# Changes to a nanobody against a DUF1905 protein

The starting design was a nanobody directed at a DUF1905 domain-containing protein from the Terrabacteria group, whose sequence here may represent a single domain.

Target: MSIVFDSKLEIIESYYIIRIPSTSSEKLPSRGMVMIEGILNGVAFHTPVEPDGKGSHWFKLDENLIKDVEVSAGDTVSLSIEPVSDWYEPDMPEDFMIAIHEAGLIDRWKEITPKAKWDWLRFIRSTKNPSTHQRRIEVACSKLQKGDTRPCCFDRSRCTIMDVSKSGILLD

Starting nanobody: EVQLQASGGGLVQAGGSLRLSCAASRSIRSFLKMGWYRQAPGKQRELVASIRNADIINYPDSVKGRFAISRDNAENTVYLQMNSLKPEDTAVYYCNTRELGGLEFWGQGTQVTVSS

Residues are numbered sequentially along each chain, not by an antibody scheme. The nanobody sat mainly against the target's strands, with CDR1 beside target Ala44, CDR2 over target His46 and the loop residue Tyr88, and CDR3 reaching from target Glu37 to Glu82. All structures and effects described here were computed, and none was measured by experiment.

Each mutant was made from the current lead, initially the starting design, and compared with it. Changed residues always belong to the nanobody.

## 1. S30G/L32K/L100I

In CDR1, Ser30 grazed target Ile39, Gly42 and Ala44, while Leu32 rested against target Glu37 and Ala44. Leu100 in CDR3 lay across target Glu37, Gly38, Ile39, Ser80 and Glu82. The triple mutant was a far poorer predicted binder and could not be placed reliably on the target. Burying a lysine charge or moving the side-chain branch at position 100 may have spoiled the fit, but the three effects could not be separated.

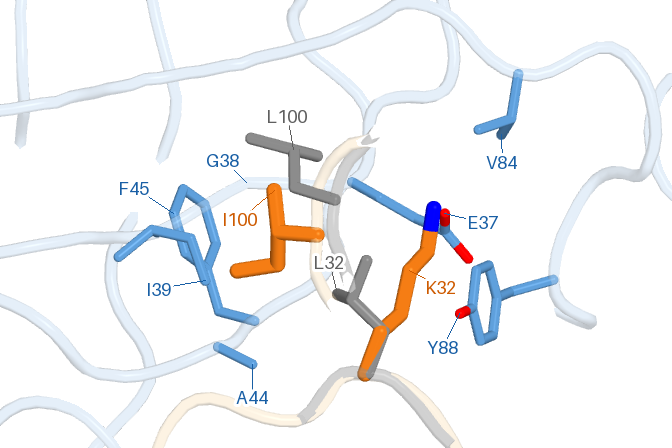
L100I and L32K laid onto the earlier pose near target Glu37, Ile39 and Ala44, with old side chains gray, new ones orange and target residues blue. Dashes in these pictures mark polar contacts in a single prediction; only those that persist from model to model count as bonds in the text.

## 2. R98L

Arg98 in CDR3 formed a salt bridge with target Glu37. With leucine in its place, computed binding went down sharply, and no dependable binding geometry emerged. Leucine is shorter and uncharged, so it probably left the target's carboxylate without a needed partner.

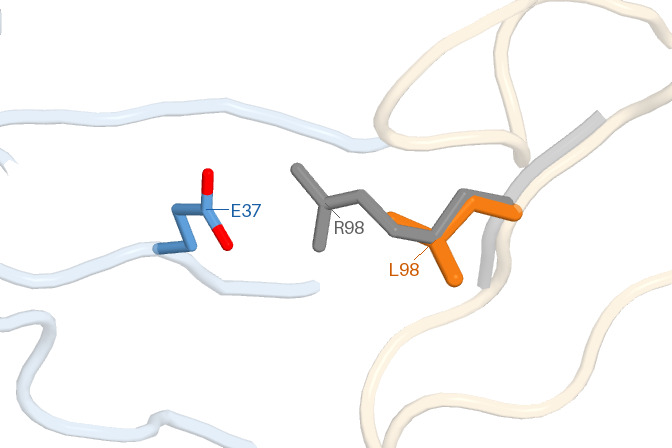
R98L beside target Glu37.

## 3. L32N

This change put asparagine alone in place of Leu32, the CDR1 side chain touching target Glu37 and Ala44. The mutant was much less likely to bind, by the model, and its position was uncertain. The two residues are similar in size, which suggested that leucine's nonpolar surface mattered: an amide is costly to bury without hydrogen-bond partners.

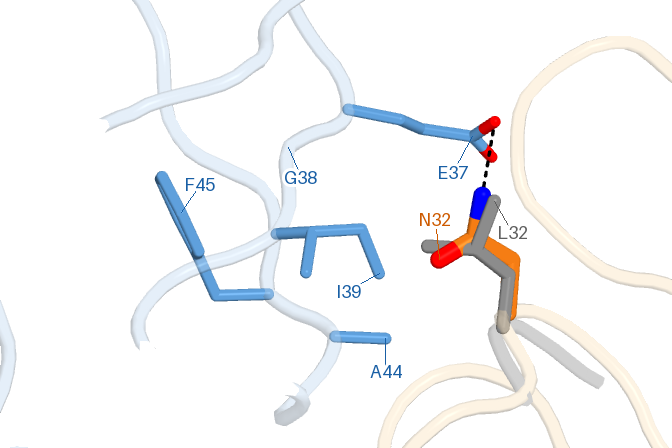
L32N near target Glu37, Ala44 and Phe45.

## 4. N53Y

Asn53 in CDR2 lay against target Ala44, Phe45 and His46, hydrogen bonding to His46 and its backbone. Tyrosine left predicted affinity about the same, and the lead was retained. Tyr53 still touched those residues and reached farther, making hydrogen bonds to target Asp62 and the backbone of Leu65. However, the bonds to His46 disappeared, as did the contact between nanobody Ile56 and His46, so gains and losses apparently cancelled.

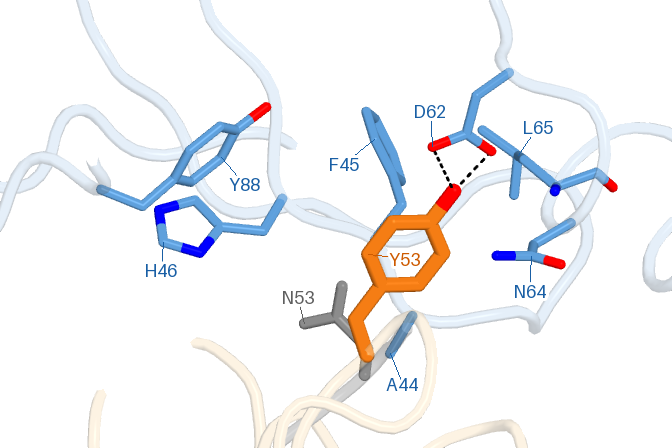
N53Y among target Ala44, Phe45, His46, Asp62 and Leu65.

## 5. R29E/S30G/R98N

Arg29 in CDR1 made a backbone-to-backbone hydrogen bond with target Ala44, Ser30 lightly brushed the target, and Arg98 paired with target Glu37. The predicted effect was strongly negative, with no trustworthy complex. Given mutant 2, removing Arg98 may have been enough, although the CDR1 changes could also have contributed.

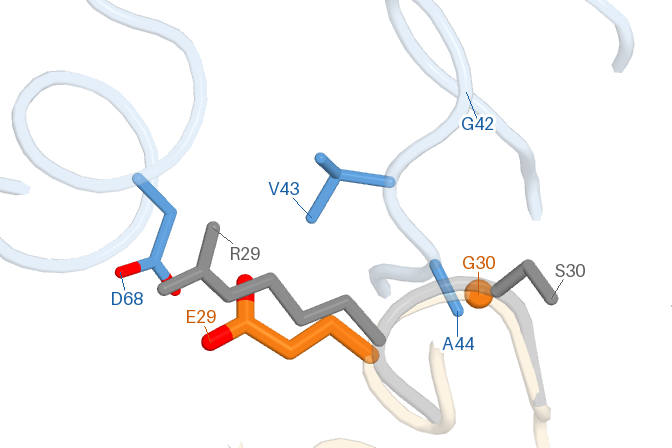
R29E and S30G laid onto the earlier pose near target Gly42, Val43, Ala44 and Asp68.

## 6. G102N

Gly102 in CDR3 had no consistent contact with the target. Replacing it with asparagine raised predicted affinity, and this mutant became the current lead. Asn102 also stayed clear of the target, and nanobody Ile56 lost its contact with target His46, so direct contacts at the changed position did not explain the gain. Asparagine may have restricted the loop's flexibility.

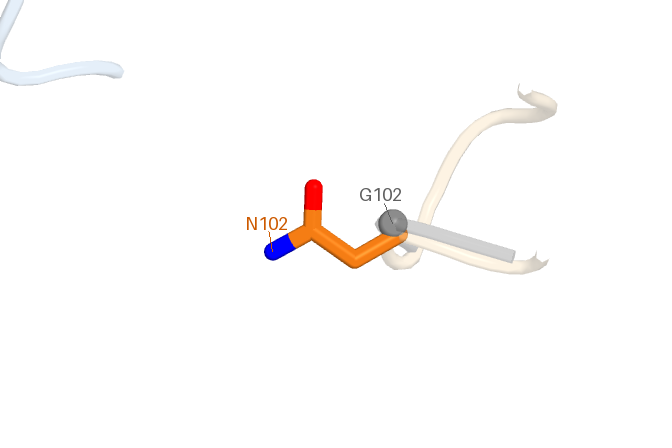
G102N, with no target residue close enough to be drawn.

## 7. R29W/R52Y/N53L

In the current lead, Arg29 touched target Val43 and kept its backbone bond to Ala44. Arg52 in CDR2 formed a salt bridge with target Glu37 and leaned on Tyr88, while Asn53 hydrogen bonded to target His46. Computed binding fell steeply for the mutant, whose placement was unreliable. Added bulk and lost polar interactions were both plausible causes, but no single change could be blamed.

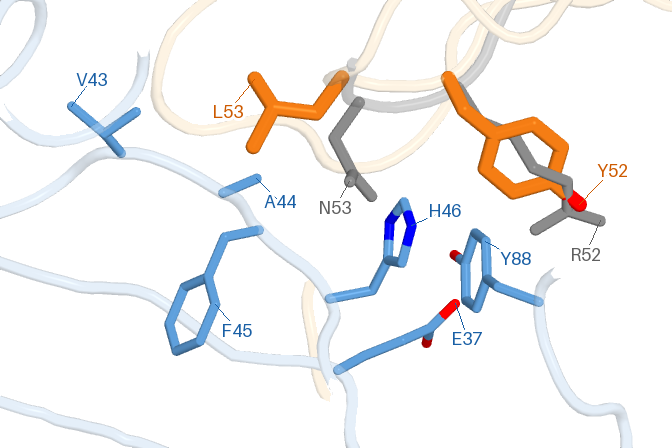
R52Y and N53L laid onto the earlier pose near target Glu37, His46 and Tyr88.

## 8. L32V/R52K/L100P

Leu32 touched target Glu37 and Ala44, Arg52 engaged Glu37 and Tyr88, and Leu100 spanned Glu37, Ile39, Ser80 and Glu82. This mutant was a poorer predicted binder. Val32 no longer reached target Ala44, Lys52 lacked the salt bridge and only skimmed Tyr88, and Pro100 covered Glu37, Gly38 and Ile39 but missed Ser80 and Glu82.

Nanobody Asn53 also lost its contact with target Ala44 and its bond to the His46 backbone, and Gly101 lost its backbone bond to target Glu82. Together, the smaller side chains seemed to loosen the whole interface.

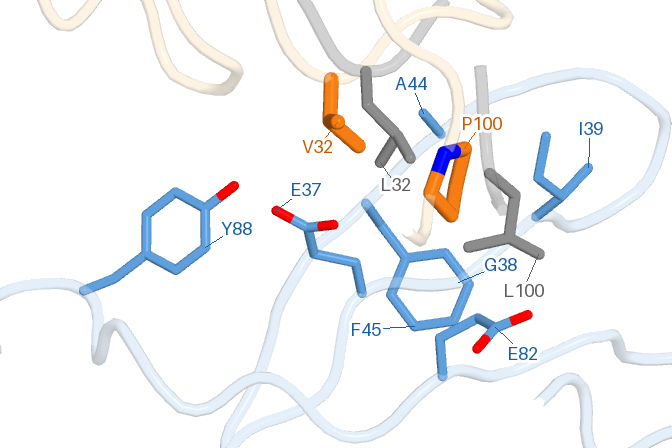
L100P and L32V near target Glu37, Gly38, Ile39, Ala44 and Glu82.

## 9. R29S/N53T/A54G

Arg29 contacted target Val43 and Ala44, Asn53 lay along target Ala44, Phe45 and His46, and its CDR2 neighbor Ala54 just reached His46. The predicted effect was positive, and these changes joined G102N in the current lead.

Ser29 gave up the Val43 contact but preserved the backbone bond to Ala44, which evidently did not require arginine. Thr53 still rested on Ala44 and Phe45 and hydrogen bonded to His46, though no longer to its backbone. Gly54 remained at the edge of His46. The contacts offered no clear explanation for the gain, and none of the changes was tested alone.

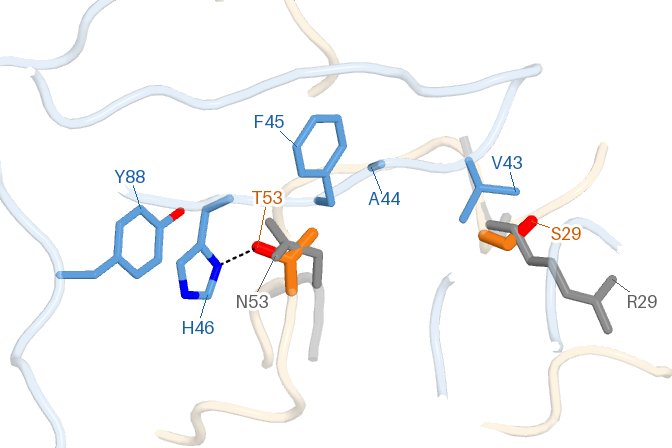
N53T and R29S near target Val43, Ala44, Phe45 and His46.

## 10. G54S

Gly54 made only glancing contact with target His46. With serine there, predicted affinity was much lower. Ser54 pressed against His46 and hydrogen bonded to it, but nanobody Thr53 lost its own bond to that histidine and Arg52 lost contact with target Tyr88. Since alanine had been accommodated earlier, the hydroxyl may have been the problem, competing for His46 and disturbing CDR2.

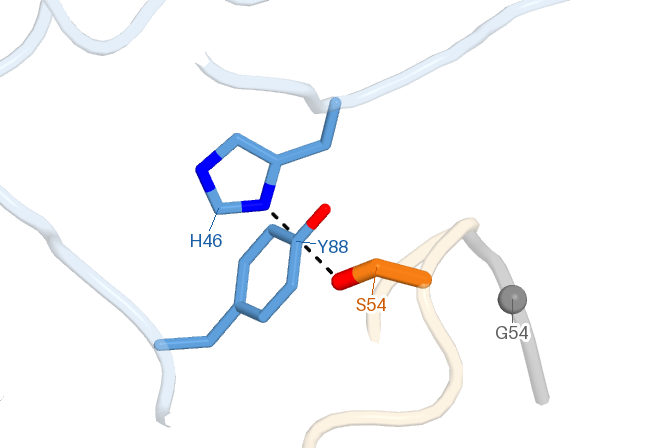
G54S near target His46 and Tyr88.

## 11. L32G

Leu32, still lying against target Glu37 and Ala44, was changed to glycine. The model made binding far less likely and gave no convincing arrangement. Deleting the side chain probably left a gap and made CDR1 more flexible. Together with the asparagine result, this pointed to a need for nonpolar bulk.

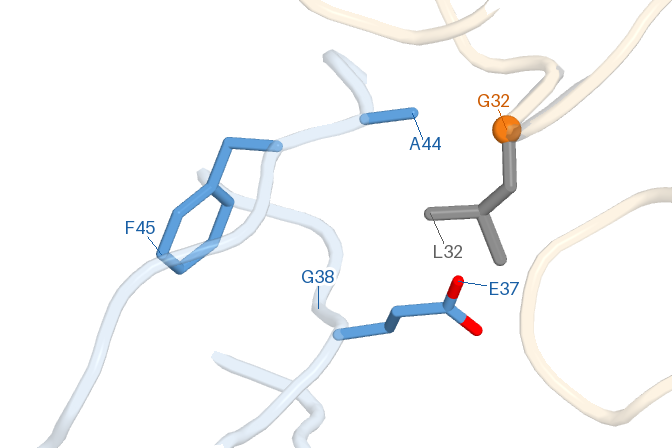
L32G laid onto the earlier pose near target Glu37, Ala44 and Phe45.

## 12. G101Y

Gly101 in CDR3 hydrogen bonded through its backbone to target Glu82. Tyrosine had a large negative predicted effect, leaving the nanobody without a well-defined position. A side chain here may have crowded the target or disfavored the backbone shape needed for that bond.

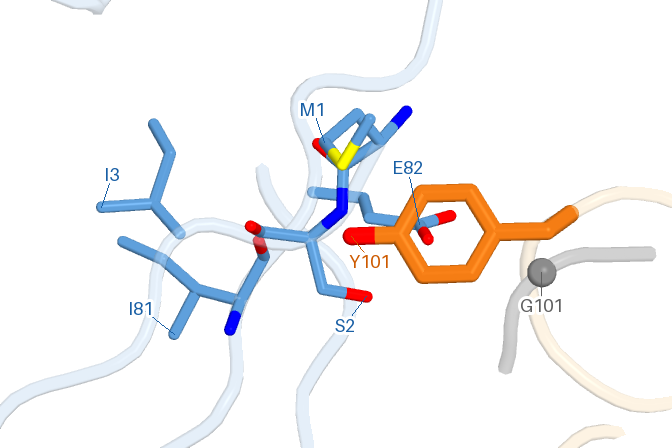
G101Y laid onto the earlier pose near target Ser2, Ile81 and Glu82.

## 13. F31Y/I56F/G101E

Phe31 in CDR1 brushed target Ala44, Ile56 in CDR2 rested on target Tyr88, and Gly101 bonded to target Glu82. Computed binding dropped greatly, and the complex could not be modelled with confidence. Glu101 both replaced the glycine and would have brought negative charge near Glu82, making it a plausible cause, but the two aromatic changes were not tested separately.

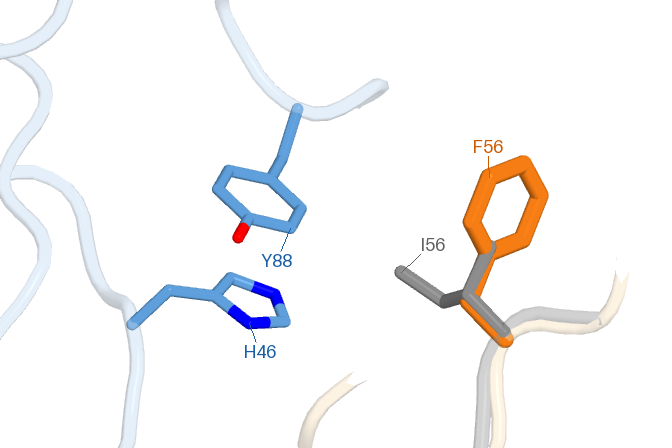
I56F laid onto the earlier pose near target His46 and Tyr88.

## 14. L100H

Leu100 covered the target patch formed by Glu37, Gly38, Ile39, Ser80 and Glu82. The histidine mutant was a much poorer predicted binder, with no reliable placement. A flat, polar ring probably fitted this patch less well than leucine. The isoleucine and proline mutants were consistent with a preference for leucine's shape, although both carried other changes.

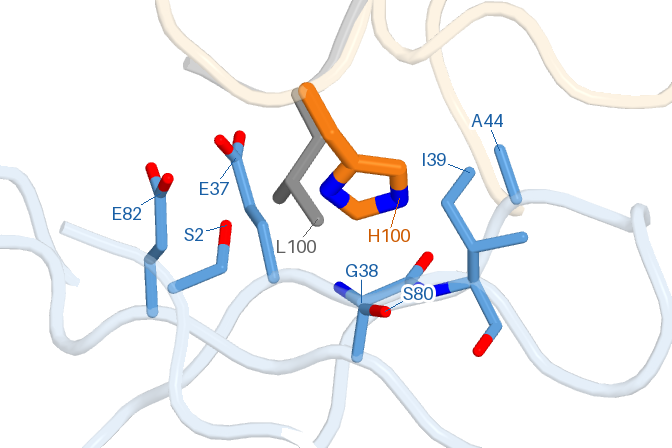
L100H laid onto the earlier pose near target Glu37, Gly38, Ile39, Ser80 and Glu82.

## 15. S29A/S30K/G101I

Ser29 and Gly101 made backbone bonds to target Ala44 and Glu82, respectively, and Ser30 skimmed target Ile39, Gly42 and Ala44. Predicted affinity was far lower for this mutant, which adopted a different pose. Ala29 and Lys30 had no lasting target contacts. Ile101 instead touched target Val84, Asp86 and Tyr88, with backbone bonds to Glu37 and Tyr88. These new contacts apparently did not make up for the original arrangement, though the shift could not be assigned to one change.

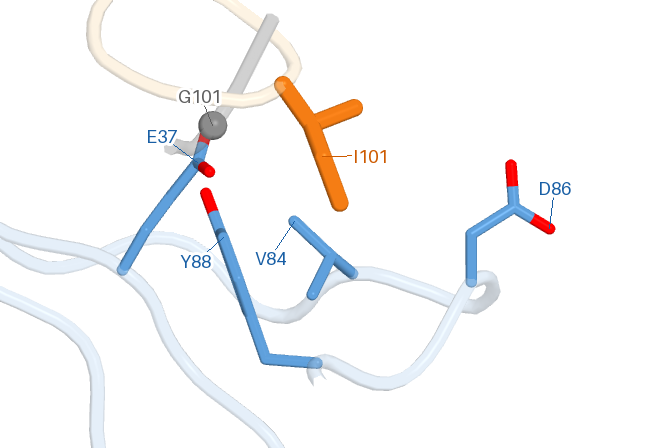
G101I near target Glu37, Val84, Asp86 and Tyr88, with the earlier nanobody laid onto the new pose.

## What the predictions favor

The best design was mutant 9, carrying R29S/N53T/A54G/G102N. It was a far better predicted binder than the starting design, and its interface was modelled with confidence.

Final nanobody: EVQLQASGGGLVQAGGSLRLSCAASRSISSFLKMGWYRQAPGKQRELVASIRTGDIINYPDSVKGRFAISRDNAENTVYLQMNSLKPEDTAVYYCNTRELGNLEFWGQGTQVTVSS

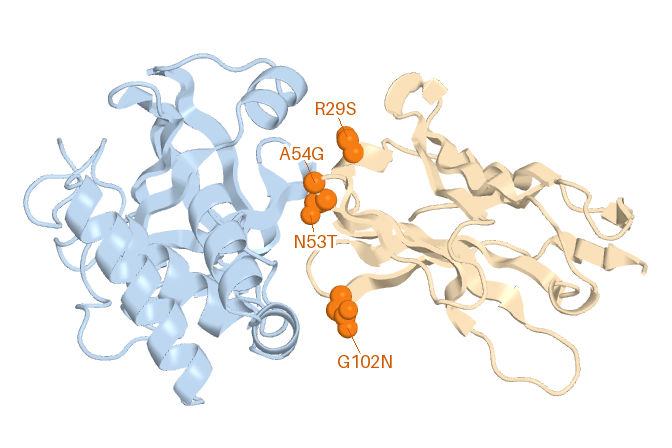
The final complex, with the target pale blue, the nanobody pale orange and side chains that differ from the start shown as orange spheres.

Against this target, the predictions favor a positively charged arginine at nanobody position 98 to pair with target Glu37, flanked by nonpolar leucines at 32 and 100. They also favor backbone hydrogen bonds from position 29 to target Ala44, for which serine suffices, and from glycine at 101 to target Glu82.

In CDR2, Arg52 and Ile56 supply the contacts with target Tyr88, although neither was changed alone. Position 53 accepts several side chains capable of hydrogen bonding, and the best design pairs threonine there with glycine at 54. Asparagine is preferred to glycine at 102, without touching the target.

The predictions argue against removing the charge at 98, shrinking either leucine or making it polar, adding a side chain at 101, and placing serine at 54, where a new hydrogen bond came at the expense of existing contacts.